A tyrosine, with its broad ring and hydrogen-bonding hydroxyl, was the most distinctive residue of the site studied here on a protein-tyrosine-phosphatase from Chromatiaceae. It lay in a surface built mostly from loops, among both nonpolar and charged side chains.

The target sequence was: MFDKILILCTANICRSPLAEVAMRKALKDSDRHAQTRSAGINALVGHPADPDAQTIASRHGMDLSDHRAVQVDRDLLHWANLILVMEDAHRAELRSRDPDSSGKVLLLGHWVQSQIPDPYLQGLDMFEQTMTLIQRSVACWIERI

The starting design was a helical minibinder of 63 residues: MSEEKFKRMIERYRTLFKGDFKEHFKFLQKSGIISESDVDLIIDLMEKHGEYEALKQLKEYLQ

The two are predicted to dock like this:
Amino acid sequence: MFDKILILCTANICRSPLAEVAMRKALKDSDRHAQTRSAGINALVGHPADPDAQTIASRHGMDLSDHRAVQVDRDLLHWANLILVMEDAHRAELRSRDPDSSGKVLLLGHWVQSQIPDPYLQGLDMFEQTMTLIQRSVACWIERI
Amino acid sequence: MSEEKFKRMIERYRTLFKGDFKEHFKFLQKSGIISESDVDLIIDLMEKHGEYEALKQLKEYLQ
């Protein structure tokens, strides 16, 4: 049903790159055929993933070394049939920028009743906690899509 | 700002932002880590005193 998944955070260097590779792996492991992409609401366009994000992805068997941040636009929002965001503020910002997409915007942490806090500059322990929460959230989404 | 957080900030400045002082501090401002007036102050310090002294002043100012 949901085969075009867009995952957003603010800059597209910490949370959404981790969530993208986590979702892609979970979909593959569940033999699901869905496309997963990530972008930033205010992206550091062209920047690689944060060094701590890359370290944490690698610890979990995933590779972000080729990631480059992308700015979300209307084409990308309309491409997606499910848009997953980290925080309520992200959902409010998207509702303001593109009201037509608001009906398909949900929190990544919806099913675990949590937002995904920004780990930027907080250190590897915080990135690991963030990754754990992302993976729990993704596991719940796999069961529903 | 803790010393460890400041060290991580300097590392990102050098590596992720490739020493682009203005781009880095604009990002910190947009992320809510520093204020818009802090960005103006830091840019002024960098232009007048150079990178090392500006970053040193920033650490003390934001504590």

Each step applied one or two mutations to the current lead, the best design up to that point. The first lead, the starting design, could not be placed on the target with confidence. All structures and outcomes below were computed predictions, and none was tested experimentally.

## Step 1: L16Y and E23A

The L16Y/E23A variant was predicted to be a worse binder than the starting design. It put a larger, aromatic side chain on the binder's helix 1 and removed a negative charge from helix 2. Neither design had a reliable placement, so contacts could not explain the result, and both mutations were dropped.

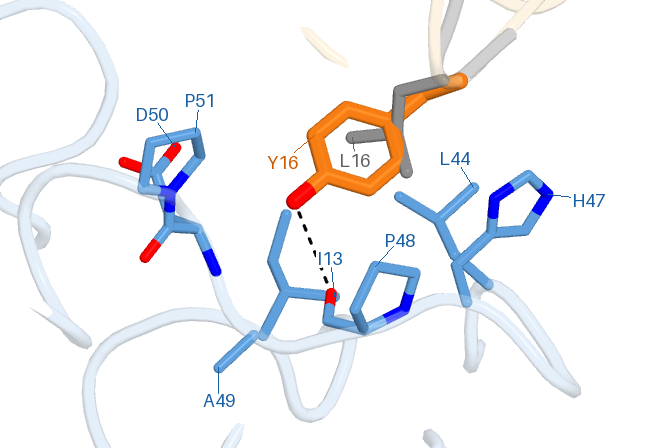
L16Y, with the old binder overlaid on the new pose, showing the old side chain in gray, the new one in orange and target residues, including Ile13, His47 and Pro48, in blue. The close-ups each come from a single predicted structure, whose polar contacts are dashed; some don't hold up in repeat predictions, and the text doesn't count them.

## Step 2: H24Y

With H24Y, predicted affinity went down. The mutation exchanged an imidazole on the binder's helix 2 for a longer phenol, but the binding mode remained uncertain and gave no basis for a structural explanation. The starting design remained the current lead.

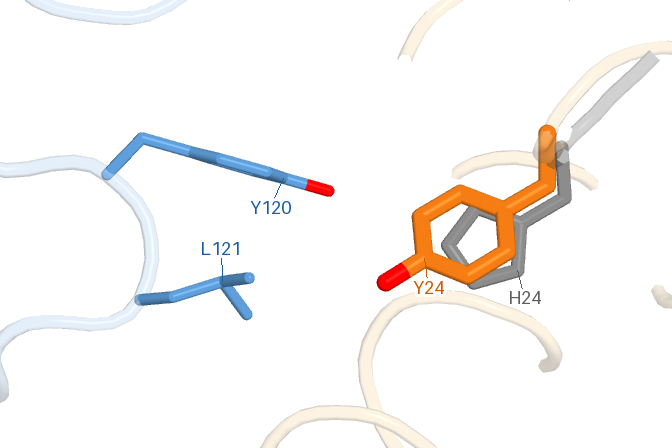
H24Y beside target residues Tyr120 and Leu121.

## Step 3: F17V

The computed effect of F17V on binding was unfavorable. In the binder loop following helix 1, valine offered less nonpolar surface than phenylalanine. Without a dependable model of either complex, the decline could not be tied to a contact, and Phe17 was kept.

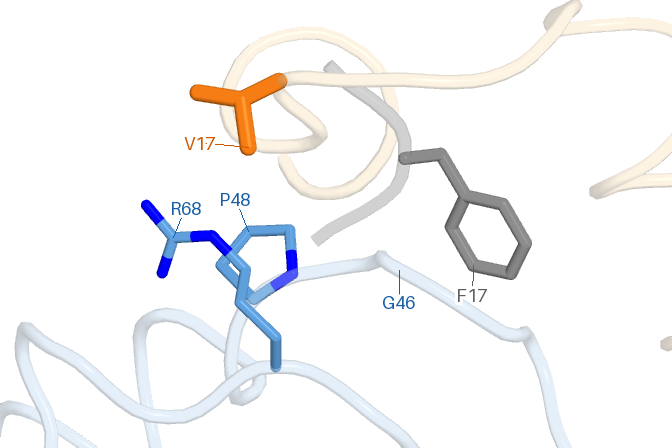
F17V, with the old binder overlaid on the new pose, near target residues Gly46, Pro48 and Arg68.

## Step 4: Y52E

Introducing Y52E gave tighter predicted binding. The binder now took up a defined position on the target, although its new Glu52, on helix 4, made no consistent contact there. Replacing an aromatic ring with a carboxylate may have acted indirectly, through the binder's fold or surface charge. The Y52E variant became the current lead.

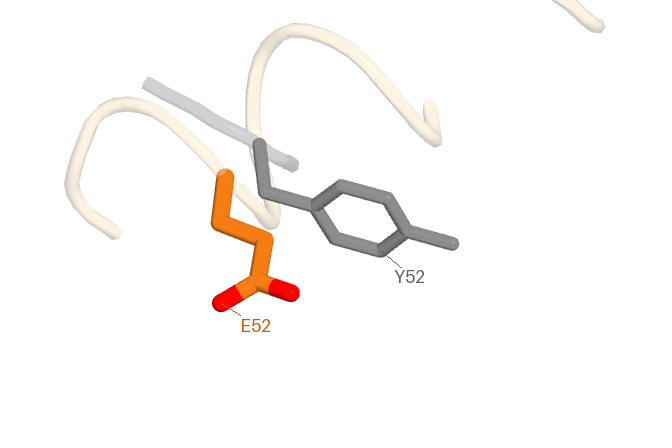
Y52E, with no target residue near enough to be drawn.

## Step 5: R8K and R12E

Against this target, the R8K/R12E variant was predicted to be a far worse binder than the current lead. On helix 1 of the lead, Arg8 hydrogen-bonded to the backbone of target Leu121 and lay against Leu121 and Gly123. Binder Arg12 formed salt bridges with target Asp50 and Asp52 and rested on Pro51 and Tyr120.

The variant could no longer be placed reliably. Glutamate would be expected to repel the aspartates, while lysine keeps arginine's charge but lacks its flat, hydrogen-bonding guanidinium group. Either change could have been responsible, and both were discarded.

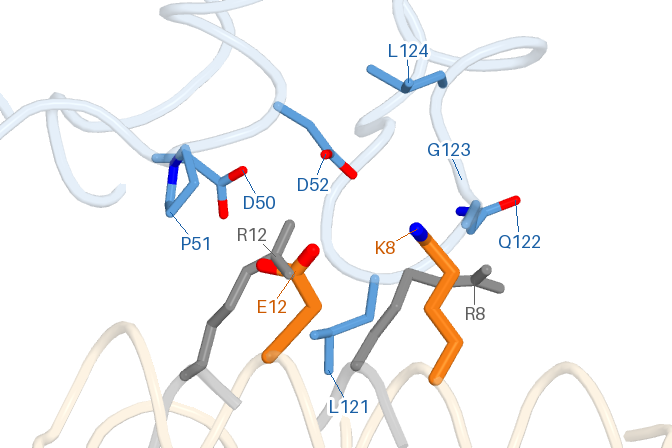
R12E and R8K with target residues including Asp50, Pro51, Asp52, Leu121 and Gly123.

## Step 6: K5I and Q29L

With K5I and Q29L, predicted affinity went up sharply. On the binder's helix 1, Lys5 had packed against target Leu121, whereas Ile5 only grazed Leu121 and Gln122. Binder position 29, on helix 2, had no lasting target contact as either glutamine or leucine.

Elsewhere, binder His24 gained a hydrogen bond to target Tyr120 and binder Leu28 settled against the same residue, while binder Met9 lost its contact with target Leu121. The more hydrophobic side chains may have adjusted how helix 2 met the tyrosine, but their separate contributions were unknown. Both mutations were carried forward alongside Y52E.

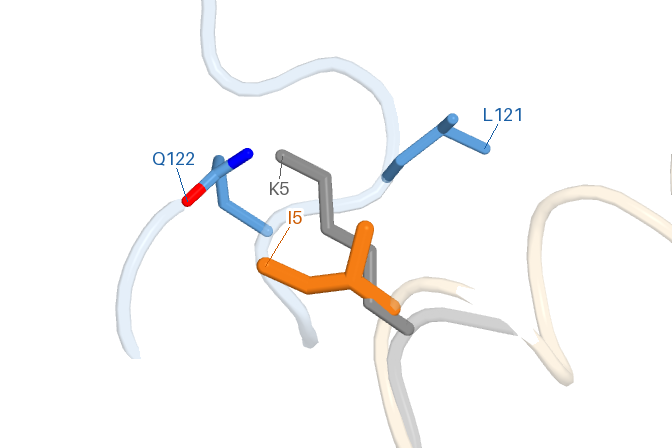
K5I beside target residues Leu121 and Gln122.

## Step 7: I5M and L28I

The modelled effect of I5M with L28I was strongly unfavorable. In the lead, Ile5 had lightly touched target Leu121 and Gln122, and binder Leu28 had leaned on target Tyr120; the variant had no well-defined binding mode. Isoleucine branches closer to the backbone than leucine and may have fitted helix 2 less well, although the flexible methionine could also have contributed. Neither mutation was kept.

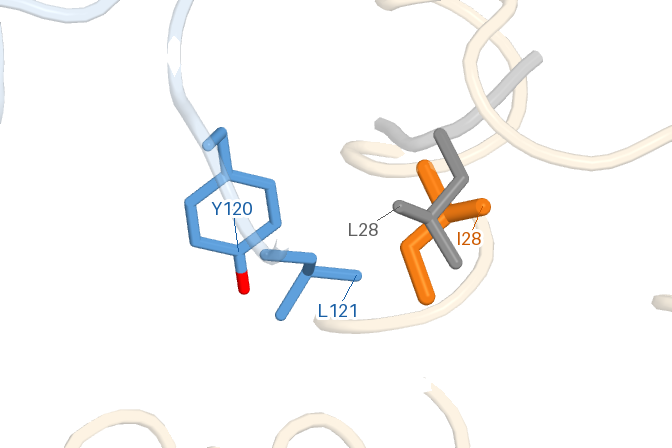
L28I beside target residues Tyr120 and Leu121.

## Step 8: I10M

When I10M was introduced, predicted binding held about steady. Position 10 on the binder's helix 1 made no persistent contact with the target before or after, consistent with little effect from exchanging one nonpolar side chain for another. The current lead retained Ile10.

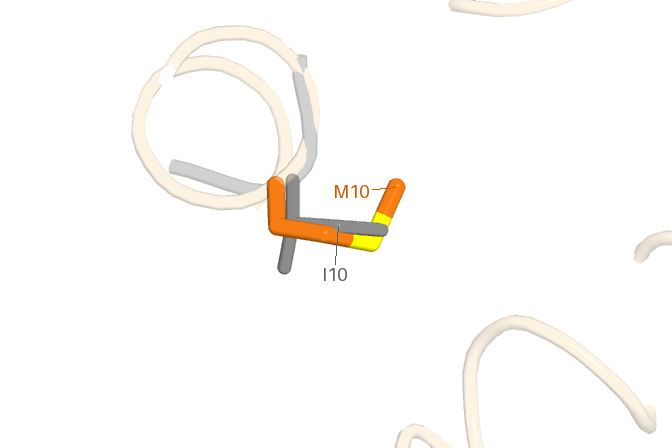
I10M, with no target residue close enough to appear.

## Step 9: L16M and H24Y

The L16M/H24Y variant was predicted to be a better binder than the current lead. Binder Leu16 had made a backbone hydrogen bond to target His47 and packed against His47 and Pro48; Met16 kept only the Pro48 contact. Binder Tyr24 hydrogen-bonded to target Tyr120, as the histidine had. Binder Met9 regained target Leu121, and binder Leu28 lost its contact with target Tyr120.

These exchanges did not clearly explain the gain. H24Y alone had been unfavorable in step 2, so its effect may have depended on the surrounding mutations, or L16M may have outweighed it. Both mutations entered the current lead.

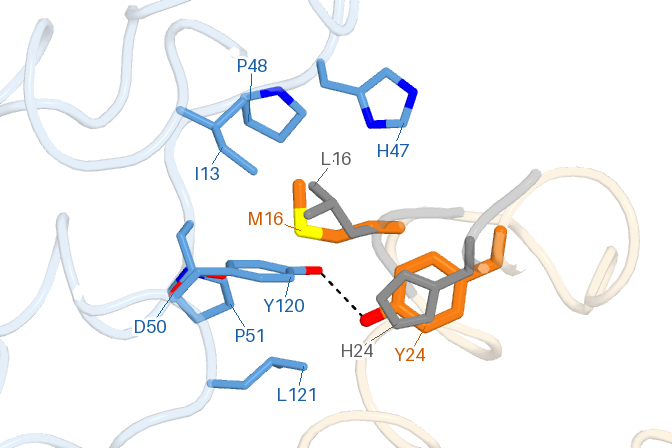
L16M and H24Y with target residues including His47, Pro48, Tyr120 and Leu121.

## Step 10: E11D and E23K

With E11D and E23K, predicted affinity was essentially flat. The first shortened an acidic side chain on the binder's helix 1, and the second reversed a charge on helix 2. Neither position engaged the target consistently in either design. Binder Lys30 lost its packing against target Asn42 at no evident cost, and the lead was left unchanged.

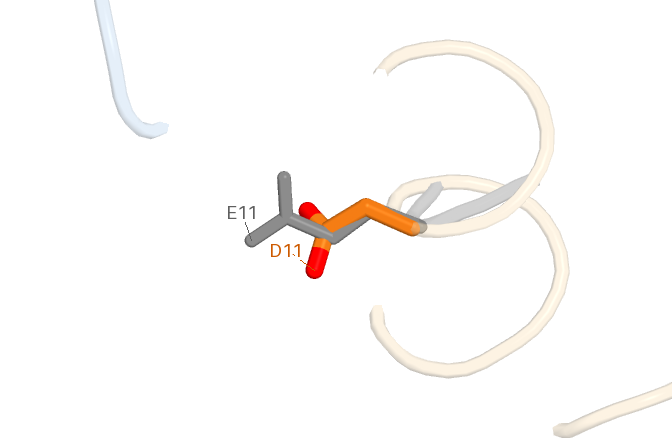
E11D, with no target residue within drawing range.

## Step 11: I10M

The computed effect of I10M, applied to the lead from step 9, was strongly unfavorable. Binder position 10 still had no stable target contact, and the only contact change was new packing of binder Met16 against target Asp50, which did not readily account for so large a decline. The contrast with step 8 suggested that tolerance of Met10 depended on the residues at binder positions 16 and 24. The mutation was rejected.

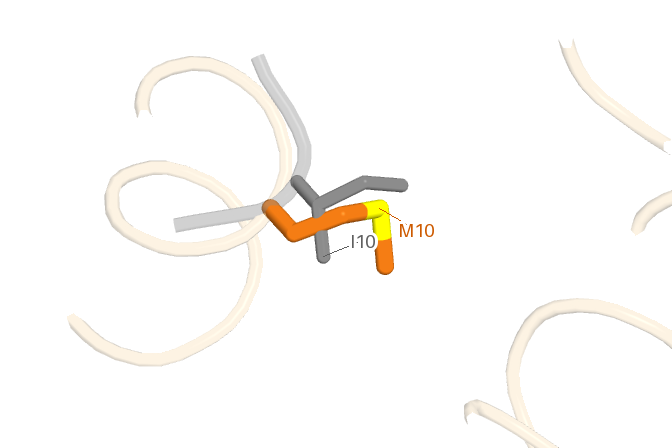
I10M, with no target residue near enough to be shown.

## Step 12: F17M and F27H

Introducing F17M and F27H gave much looser predicted binding. The binder's loop residue Phe17 had covered target Leu44 and His47, but Met17 reached only His47. On the binder's helix 2, Phe27 had packed against target Ala11, Leu44 and Tyr120, but His27 retained only Leu44.

Binder Met16 and Tyr24 gained packing against target Asp50 and Tyr120, respectively, while binder Met9 lost target Leu121. The phenyl rings probably suited this largely nonpolar patch better than a flexible thioether and a smaller, polar ring. Both phenylalanines were retained.

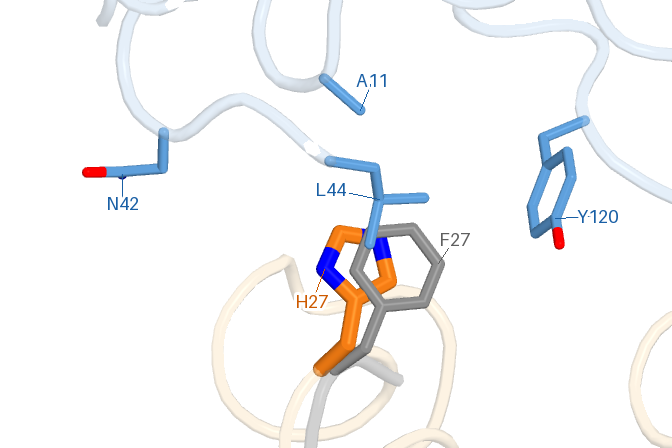
F27H among target residues Ala11, Asn42, Leu44 and Tyr120.

## Step 13: E23K

The E23K variant was predicted to be about as good a binder as the current lead. Neither glutamate nor lysine at this helix 2 position held a contact with the target, suggesting that its charge mattered little. Binder Lys30 stayed against target Asn42, so its loss of contact in step 10 probably involved E11D. The lead kept Glu23.

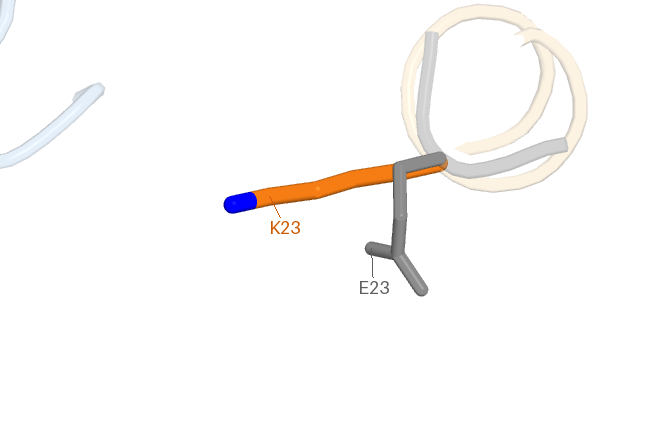
E23K, with no target residue close enough to be drawn.

## Step 14: R8Q and F27K

With R8Q and F27K, predicted affinity fell steeply. In the lead, Arg8 had hydrogen-bonded to the target's Leu121 backbone and packed along that loop, while binder Phe27 had spanned target Ala11, Leu44 and Tyr120. The variant had no trustworthy placement. Glutamine may have been too short to replace the arginine, and lysine would have brought a charge onto a nonpolar surface. The effects could not be separated, and both mutations were dropped.

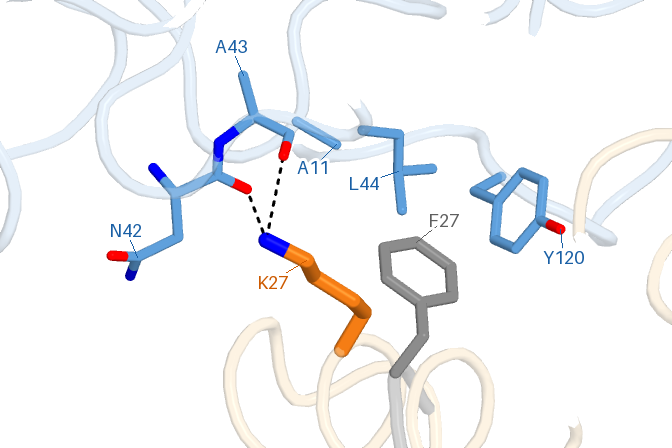
F27K with target residues including Ala11, Asn42, Leu44 and Tyr120.

## Step 15: R12H and F17V

The modelled effect of R12H with F17V was highly unfavorable. Binder Arg12 had paired with target Asp50 and Asp52 and touched Pro51, and binder Phe17 had lain against target Leu44 and His47. After mutation, the binder's position became uncertain. Histidine, shorter and mostly uncharged at neutral pH, would be a poor partner for the aspartates, but F17V had already been unfavorable alone and may have shared the responsibility. The lead was unchanged.

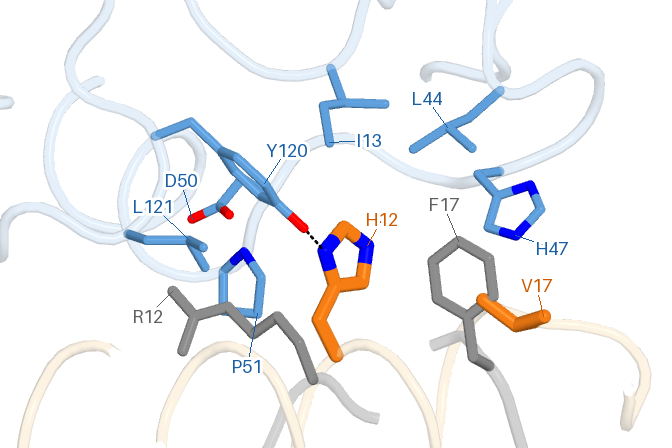
R12H and F17V with target residues including Leu44, His47, Asp50 and Pro51.

## Step 16: Y24L and F27I

When Y24L and F27I were introduced, predicted binding became much looser. Binder Leu24 packed against target Tyr120 but could not supply the side-chain hydrogen bond that Tyr24 had made. Binder Ile27 kept target Leu44 and lost Ala11 and Tyr120.

Binder Leu28 gained contacts with target Tyr120 and Leu121, while binder Lys30 lost target Asn42. Aliphatic packing apparently could not make up for the hydrogen bond, the broad phenyl ring or both. Neither mutation was carried forward.

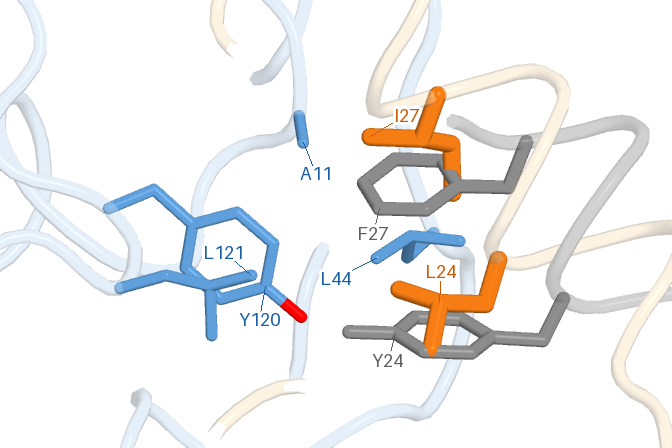
F27I and Y24L with target residues Ala11, Leu44, Tyr120 and Leu121.

## Step 17: R8Q and R12Y

The R8Q/R12Y variant was predicted to be a far worse binder than the current lead. It removed the helix 1 arginines that had engaged the target's Leu121 backbone and its Asp50 and Asp52, and no reliable binding mode remained. Glutamine and tyrosine can form hydrogen bonds but lack a positive charge, so loss of the salt bridges was a plausible part of the decline. Both mutations were rejected.

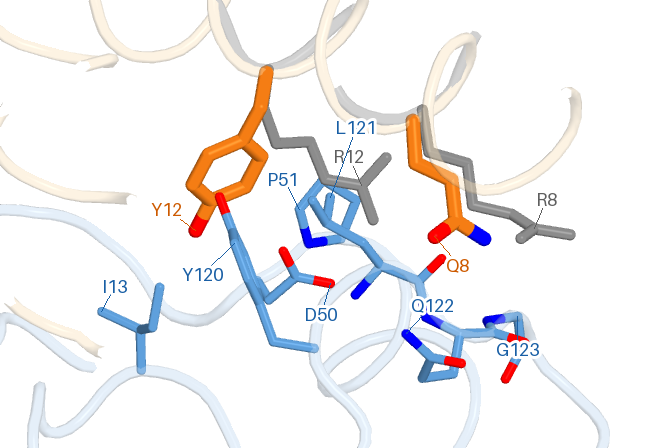
R12Y and R8Q, with the variant overlaid on the earlier design's pose, near target residues including Asp50, Pro51, Tyr120, Leu121 and Gly123.

## The final design

The best design overall was the lead from step 9, carrying K5I, L16M, H24Y, Q29L and Y52E. It was predicted to bind far better than the starting design, and its interface was modelled with confidence.

Its sequence was: MSEEIFKRMIERYRTMFKGDFKEYFKFLLKSGIISESDVDLIIDLMEKHGEEEALKQLKEYLQ

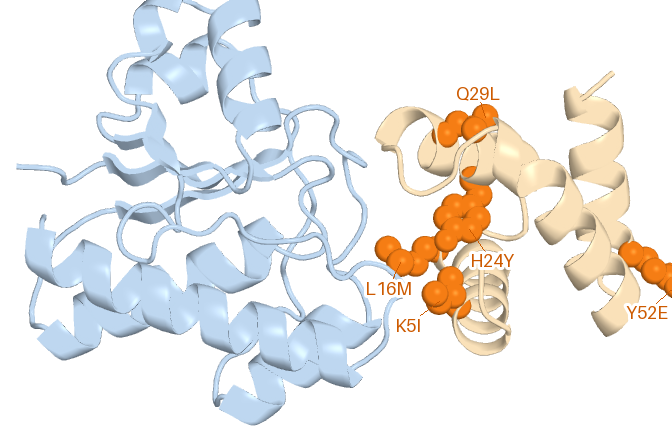
The whole final complex, with the target in pale blue, the binder in pale orange and the side chains that differ from the start as orange spheres.

## What the predictions favored

Along the binder's helix 1, the predictions favored long, positively charged side chains: Arg12 to pair with target Asp50 and Asp52, and Arg8 to reach the backbone of target Leu121. Around target Leu44 they favored large, nonpolar rings, with binder Phe17 extending to target His47 and binder Phe27 to target Ala11 and Tyr120. That tyrosine also took a hydrogen bond from binder position 24, where histidine and tyrosine each served. Binder Met9, Met16, Lys30 and Ile33 completed the interface by packing against target Leu121, Pro48, Asn42 and Tyr120, respectively.

The predictions disfavored variants with an acidic or neutral residue at binder position 12, a shorter side chain at 8, a smaller or more polar residue in place of Phe17 or Phe27, or no hydrogen-bonding group at 24. Except for F17V, these changes were tested only in pairs, so the individual preferences were inferred. Positions without steady target contacts were not automatically free to vary: binder position 23 tolerated a charge reversal, but Glu52 improved predicted binding and Met10 greatly weakened it in the final lead. Overall, the favored binder kept arginines at the target's aspartates and loop backbone, phenyl rings on its nonpolar patch, and a hydrogen-bond partner beside its Tyr120.